The target is a DUF192 domain-containing protein from a Syntrophomonadaceae bacterium.

Target sequence: MKSRHYAAISSKNINIGDRIATAGKFWDRFRGLLGRPGLEEGEGLLISPCWSIHCFGMKFAIDAIFLDEDFRVVSIHPDMKPGAMASNRKARCVLELKAGEAARHNIQVGEPLIIEPSTR

Starting nanobody, numbered sequentially: EVQLVESGGGLVQPGGSLRLSCTTSTSIFNFIGMGWYRQAPGKQRELVASIYRGGITVYADSMKGRFTISRDNARNTVFLEMNNLTTEDTAVYYCNALSMTGDGDLRRYWGQGTQVTVSS

The two are predicted to dock like this:
């Protein structure tokens, strides 16, 4: 089995998560989240390219953060329940976190995020 | 094939200034971030400064206020202005670029390095 690629994501020197799986295609999403009971703090999924998501087959809620080509937040969809859908035509990628994390980190529309390879 | 070419290194007296340049063989927009790391003999490679898409800059604490990172997107070039240099700044300075592939893989590319020597 191939190792997953992980990122550390931050804003204004505040770590949002250091075990963020990165996925470029839908197959990583199928294998990454569908069998899981949930996400923990520091965990997440960054999907690129992506401008539309759905939570079909998931068993837990997420916060979805839509990012443009410069990784600036264009919309935030907190507490998306299983089966929910969201899209944003301006987005080029989507960051999925444990439900409640966007509020906990006070993530704001217009805010730029920094993405780095994770050591974890 | 990505190539990063550094220039502008050399010998300078304490208190002096240097400007490093790094030109990439591909469009700078192919990268999510670019920056400078340095490595002194016997030490680990350490971050100096990074510039990300959207213009966000990050500096290591010890360089803040003395070093400035900037870019010229039309020329695919990133610059590091280094002022008020001390002997502690003597190192090989490496240009670095970060990309995300279509598979979500985060890849970091390195230049060959340029020597900066601060000596009386």
């Amino acid at each position: 089995m191939k190792s997953r690629h992980y990122a550390a994501i931050s804003s204004k020197n505040i770590n949002i998560g250091d075990r963020i799986a990165t996925a470029g295609k839908f197959w990583d999403r199928f294998r990454g989240l569908l069998g899981r009971p949930g996400l923990e703090e520091g965990e997440g999924l960054l999907i690129s390219p992506c401008w539309s998501i759905h939570c079909f087959g998931m068993k837990f809620a997420i916060d979805a953060i839509f990012l443009d080509e410069d990784f600036r937040v264009v919309s935030i969809h907190p507490d998306m329940k299983p089966g929910a859908m969201a899209s944003n035509r301006k987005a080029r990628c989507v960051l999925e976190l444990k439900a409640g994390e966007a509020a906990r980190h006070n993530i704001q529309v217009g805010e730029p995020l920094i993405i780095e390879p994770s050591t974890r | 094939e990505v190539q990063l070419v550094e220039s502008g290194g050399g010998l300078v007296q304490p208190g002096g200034s240097l400007r490093l340049s790094c030109t990439t063989s591909t469009s700078i927009f192919n990268f999510i971030g670019m920056g400078w790391y340095r490595q002194a003999p016997g030490k680990q490679r350490e971050l100096v400064a990074s510039i990300y898409r959207g213009g966000i800059t990050v500096y290591a604490d010890s360089m803040k206020g003395r070093f400035t990172i900037s870019r010229d997107n039309a020329r695919n070039t990133v610059f590091l202005e280094m002022n008020n240099l001390t002997t502690e700044d003597t190192a090989v300075y490496y240009c670095n670029a970060l990309s995300m592939t279509g598979d979500g893989d985060l890849r970091r590319y390195w230049g060959q390095g340029t020597q900066v020597t601060v000596s009386s």

All structures here are modelled, and the effects on binding are predicted from those models rather than measured.

## Step 1: G54R

G54R, in the binder's CDR2, is predicted to bind far worse. The glycine backbone hydrogen bonds to target R72, whereas arginine bonds to D70 through its backbone and forms a salt bridge with E69. The binder shifts and its Y52 leaves target I114 and E116, which may outweigh the new pairing. The starting design remains the template, the best design so far.

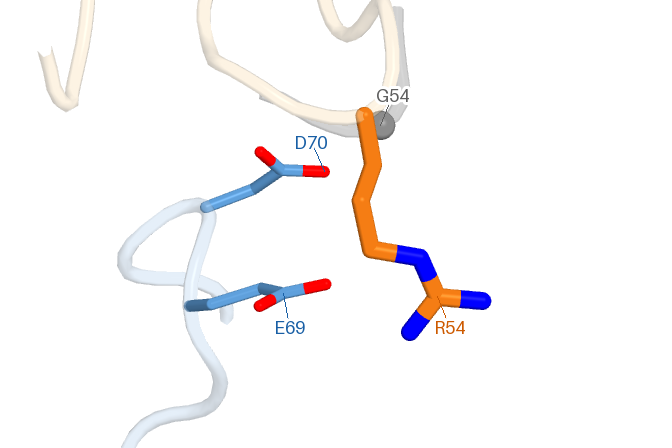
G54R beside target E69 and D70, with the old residue gray, the new one orange and the target's residues blue. Throughout, dashed lines are the polar contacts of just the one model drawn; the description keeps to bonds found in a majority of the models.

## Step 2: G54D, L98N, L106Y, R108N

Together these give a large predicted loss and are dropped. D54 pairs with target R72 but sits near the like-charged D70. In CDR3, Y106 reaches more target residues than leucine does, yet N98 only grazes the surface and N108 lacks arginine's salt bridge to target E116. The binder also moves, and no single cause can be isolated.

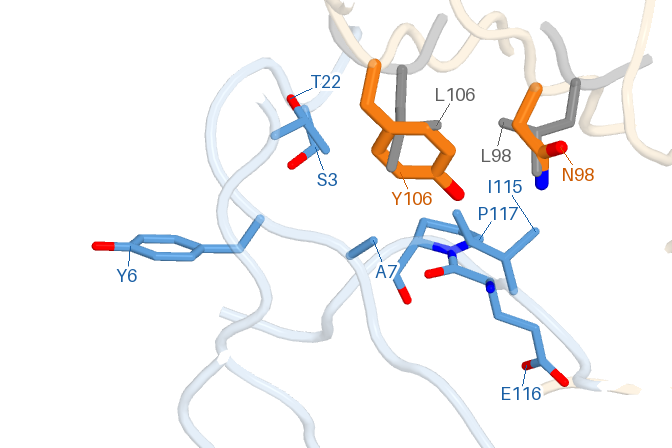
L106Y and L98N near target Y6, A7, T22 and I115 to P117.

## Step 3: G104D

G104D, in CDR3, ranks far worse and is discarded. The glycine backbone hydrogen bonds to target T22; with aspartate, the binder cannot be placed reliably. The loop may need glycine's small size or flexibility here.

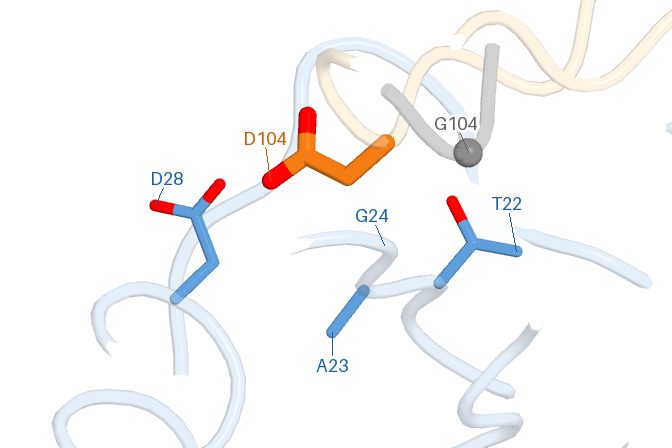
G104D with target T22, A23, G24 and D28.

## Step 4: I56T

I56T, in CDR2, is predicted to strengthen binding and becomes the template. Isoleucine rests against target P112 and I114. Threonine keeps the P112 contact and hydrogen bonds to D70 and R72, so a small hydroxyl side chain seems to suit this charged patch.

Binder Y52 trades its target I114 contact and E116 hydrogen bond for contact with D70. The binder's framework fills in, with L47 against I114 and Y37 bonding to E116.

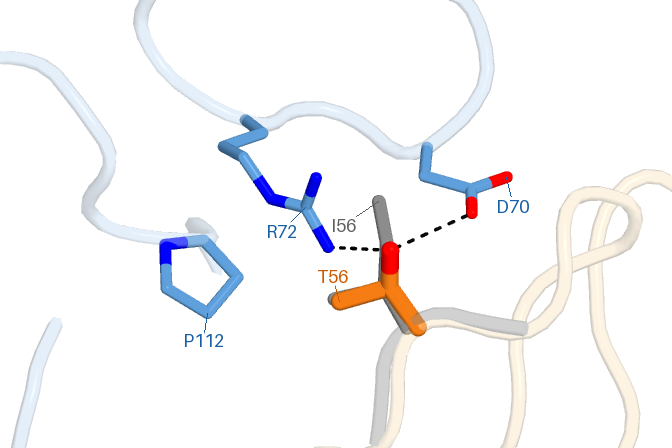
I56T among target D70, R72 and P112.

## Step 5: I32M, Y52V, T56D, D105S

This set is predicted to bind far worse, so the template stands. It replaces I32 and Y52, which lie against target F71, along with T56 and D105, which hydrogen bond to target D70 and H5 respectively. No trustworthy complex emerges. Losing the aromatic ring or putting an acid beside D70 could each contribute.

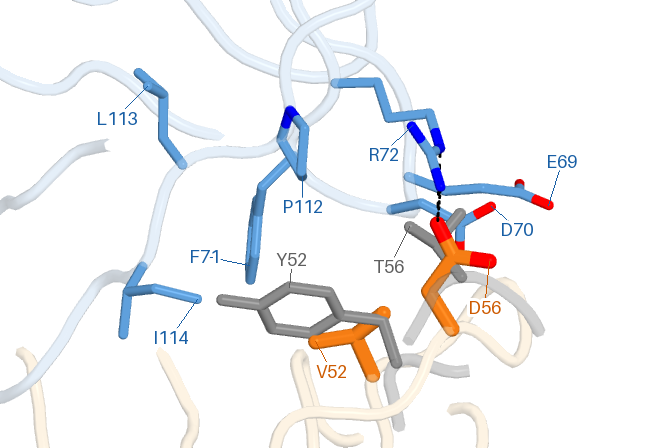
Y52V and T56D with target E69 to R72 and P112 to I114.

## Step 6: G54R, G102D, R108K

The result is a predicted gain, and all three edits enter the template. R54 forms a salt bridge with target E69. D102 engages target K25 by both charge and backbone, where glycine only brushes it. K108 restores the salt bridge to target E116, which R108 no longer makes.

Charge pairing plausibly helps, though no edit can be credited separately. G54R alone ranks far worse in step 1, so its effect may depend on T56 or the accompanying edits.

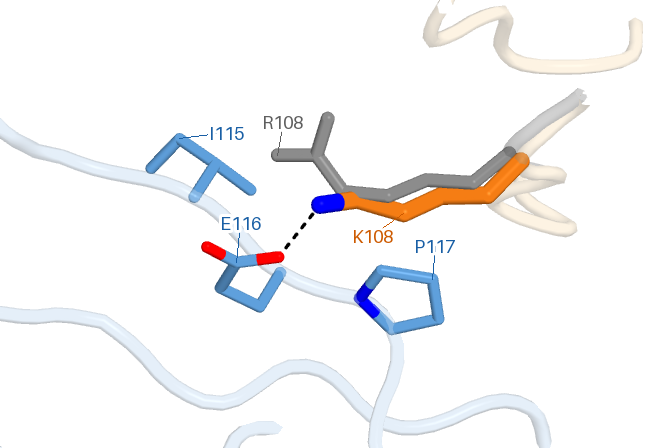
R108K beside target I115, E116 and P117.

## Step 7: R53Y, R54L, K108R

These edits are predicted to weaken binding greatly and are not kept. In the template, both CDR2 arginines pair with target E69, and K108 pairs with E116. Stripping the positive charge facing E69 is a reasonable suspect, but the new geometry is too uncertain to tell.

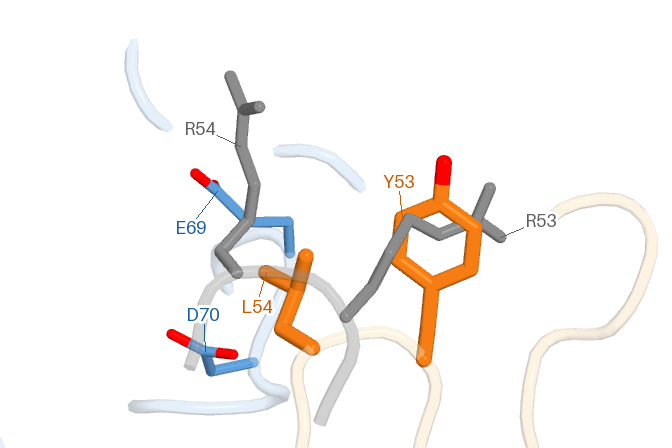
R53Y and R54L near target E69 and D70.

## Step 8: G33S

G33S, in CDR1, ranks about level and is not adopted. Neither residue makes lasting contact with the target. Binder D102 loses its salt bridge to target K25, and Y52 its bond to the target I115 backbone, suggesting that neither interaction is essential.

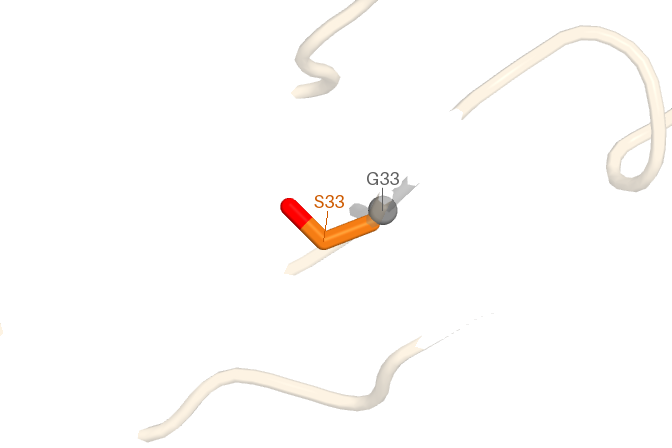
G33S, with no target residue close enough to draw.

## Step 9: D102K, L106V, K108W

Predicted binding hardly changes, and the template stays. K102 gives up aspartate's hold on target K25, while V106 touches T22 instead of A7, I115 and P117. W108 replaces the salt bridge with contact along target I115 to P117, where its broad ring may offset the losses.

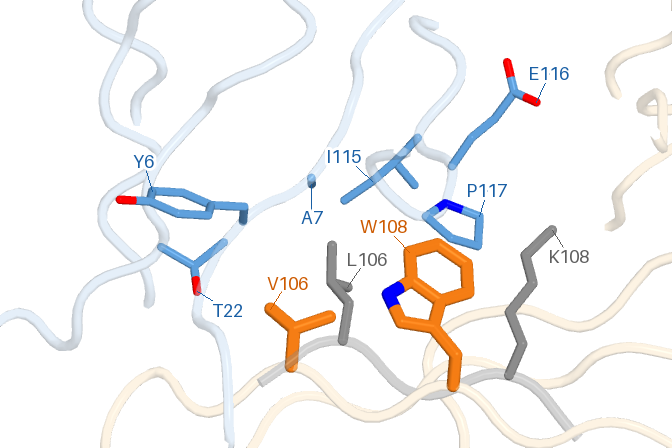
L106V and K108W with target A7, T22 and I115 to P117.

## Step 10: N30R, S99E, D103Y, K108Q

This variant ranks about the same and is not carried forward. Positions 30 and 99 have no stable target contact before or after. Y103 exchanges a hydrogen bond to target H5 for contact with the aromatic F26. Q108 stays against target P117 without the E116 salt bridge, so that charge looks dispensable.

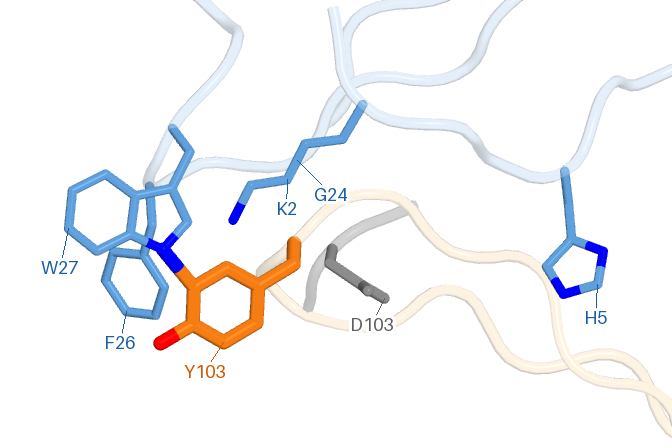
D103Y near target H5, G24, F26 and W27.

## Step 11: Y52D

Y52D alone brings a large predicted loss and is rejected. Tyrosine lies against target D70 and F71 and hydrogen bonds to the backbone of L113 and I115. The aspartate variant has no dependable placement, probably because a short acid cannot fill that space and would face the acidic D70.

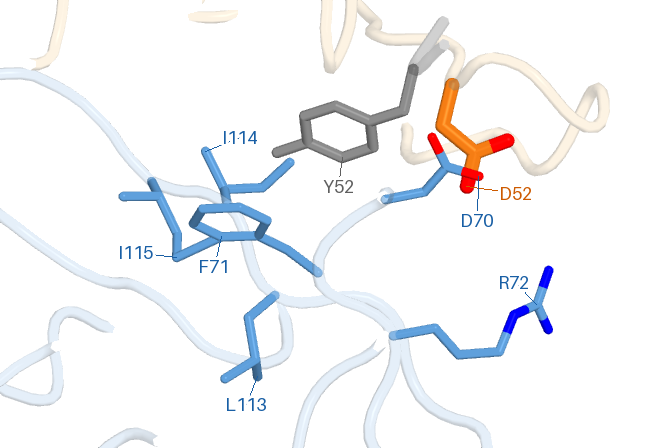
Y52D with target D70 to R72 and L113 to I115.

## Step 12: R54M

R54M is predicted to bind about equally well, and the template keeps arginine. Methionine loses the salt bridge to target E69 but retains contact with E69 and D70, including the backbone bond to D70. Charge at 54 seems optional, perhaps because binder R53 also pairs with E69.

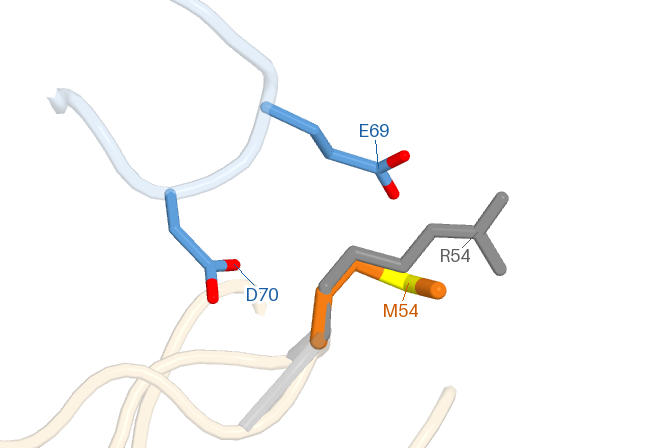
R54M beside target E69 and D70.

## Step 13: G55P, L98I, G104L

The combination ranks far worse and is set aside. Proline, which has no backbone NH, loses G55's bond to target D70. L104 touches target T22 to G24 but lacks glycine's backbone bond to T22, and position 98 switches from target P117 to E116. The lost backbone bonds are a likely cause, consistent with step 3.

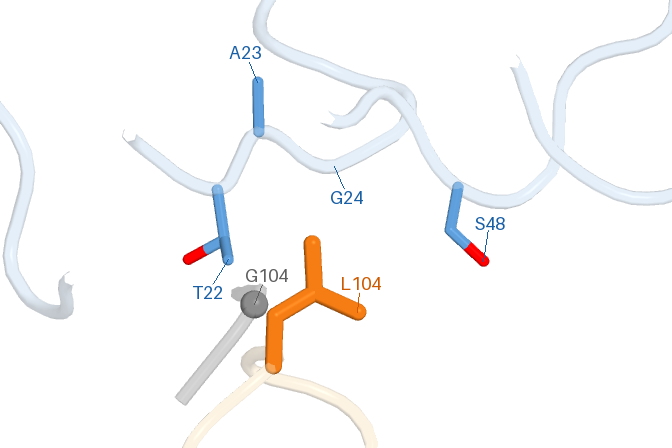
G104L against target T22, A23 and G24.

## Step 14: F29L, M100L, D103Y, K108Q

This design is predicted to bind better and becomes the template. L100 settles against target T22, whereas methionine only skims L46 and S48. Y103 lies on target K25 and F26, and Q108 on P117. Position 29 stays off the interface. Binder Y59 gains a backbone bond to target N13, while D102 loses its salt bridge.

D103Y and K108Q also appear in the neutral step 10, which hints at a role for M100L, but the other differences prevent assigning credit.

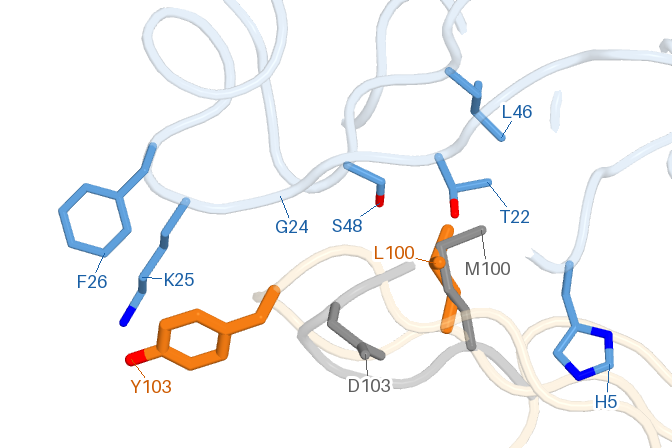
D103Y and M100L with target T22, K25, F26, L46 and S48.

## Step 15: Y52F, N96R, L98A, T101I

A large predicted loss follows, leaving the template unchanged. F52 lacks the hydroxyl and loses the bonds to the target L113 and I115 backbone. A98 no longer reaches target I115 to P117, and I101 makes no stable contact. R96 gains a bond to the target I115 backbone, but the binder shifts. The edits at 52 and 98 are plausible causes.

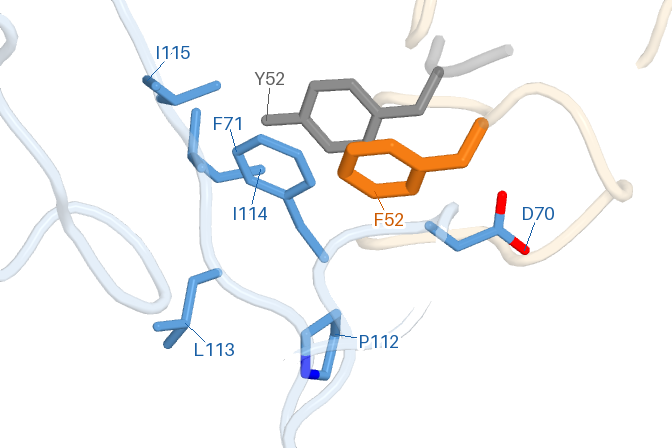
Y52F among target D70, F71 and P112 to I115.

## Step 16: I32N, T56G, N96G, Y103F

These edits are predicted to weaken binding sharply and are dropped. N32 still touches target F71, and position 96 has little contact to lose. G56 keeps the backbone bond to target D70 but loses threonine's side-chain bonds to D70 and R72, while F103 leaves target K25 and F26. Binder Y37 and L47 also lose target E116. Any of these losses could matter.

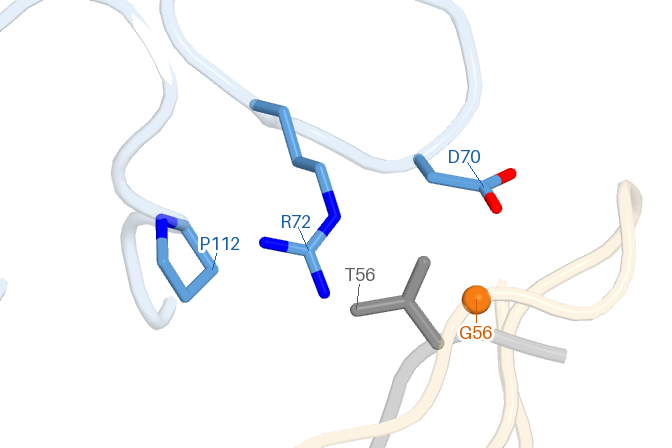
T56G near target D70, R72 and P112.

## The final design and what the predictions favor

The best design comes from step 14 and is predicted to bind far better than the start. It carries F29L, G54R, I56T, M100L, G102D, D103Y and R108Q.

Final sequence: EVQLVESGGGLVQPGGSLRLSCTTSTSILNFIGMGWYRQAPGKQRELVASIYRRGTTVYADSMKGRFTISRDNARNTVFLEMNNLTTEDTAVYYCNALSLTDYGDLRQYWGQGTQVTVSS

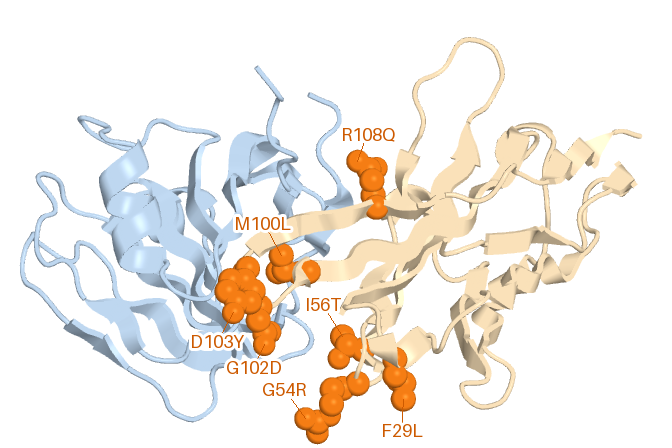
The final complex, with the target pale blue, the binder pale orange and side chains that differ from the start as orange spheres.

The predictions favor a CDR2 fitted to target E69 to R72 and P112 to I115. That means tyrosine at binder position 52, offering both a ring and hydrogen bonds, and threonine at 56 for target D70 and R72. They also appear to favor some positive charge facing E69, although with R53 present, methionine serves about as well as arginine at 54.

In CDR3, the favored design has leucine at 98 against target I115 to P117, leucines at 100 and 106 against T22, and tyrosine at 103 against K25 and F26. Support for these comes only from combined edits. Positions 102 and 108 look tolerant, and their salt bridges seem unnecessary.

The clearest things to avoid are aspartate at 52 or 104, each a large predicted loss alone. Combined edits also argue for keeping glycine at 55 and 104, where the binder's backbone bonds to the target, and against trimming the side chains at 52, 56 and 98 or placing acids beside target D70.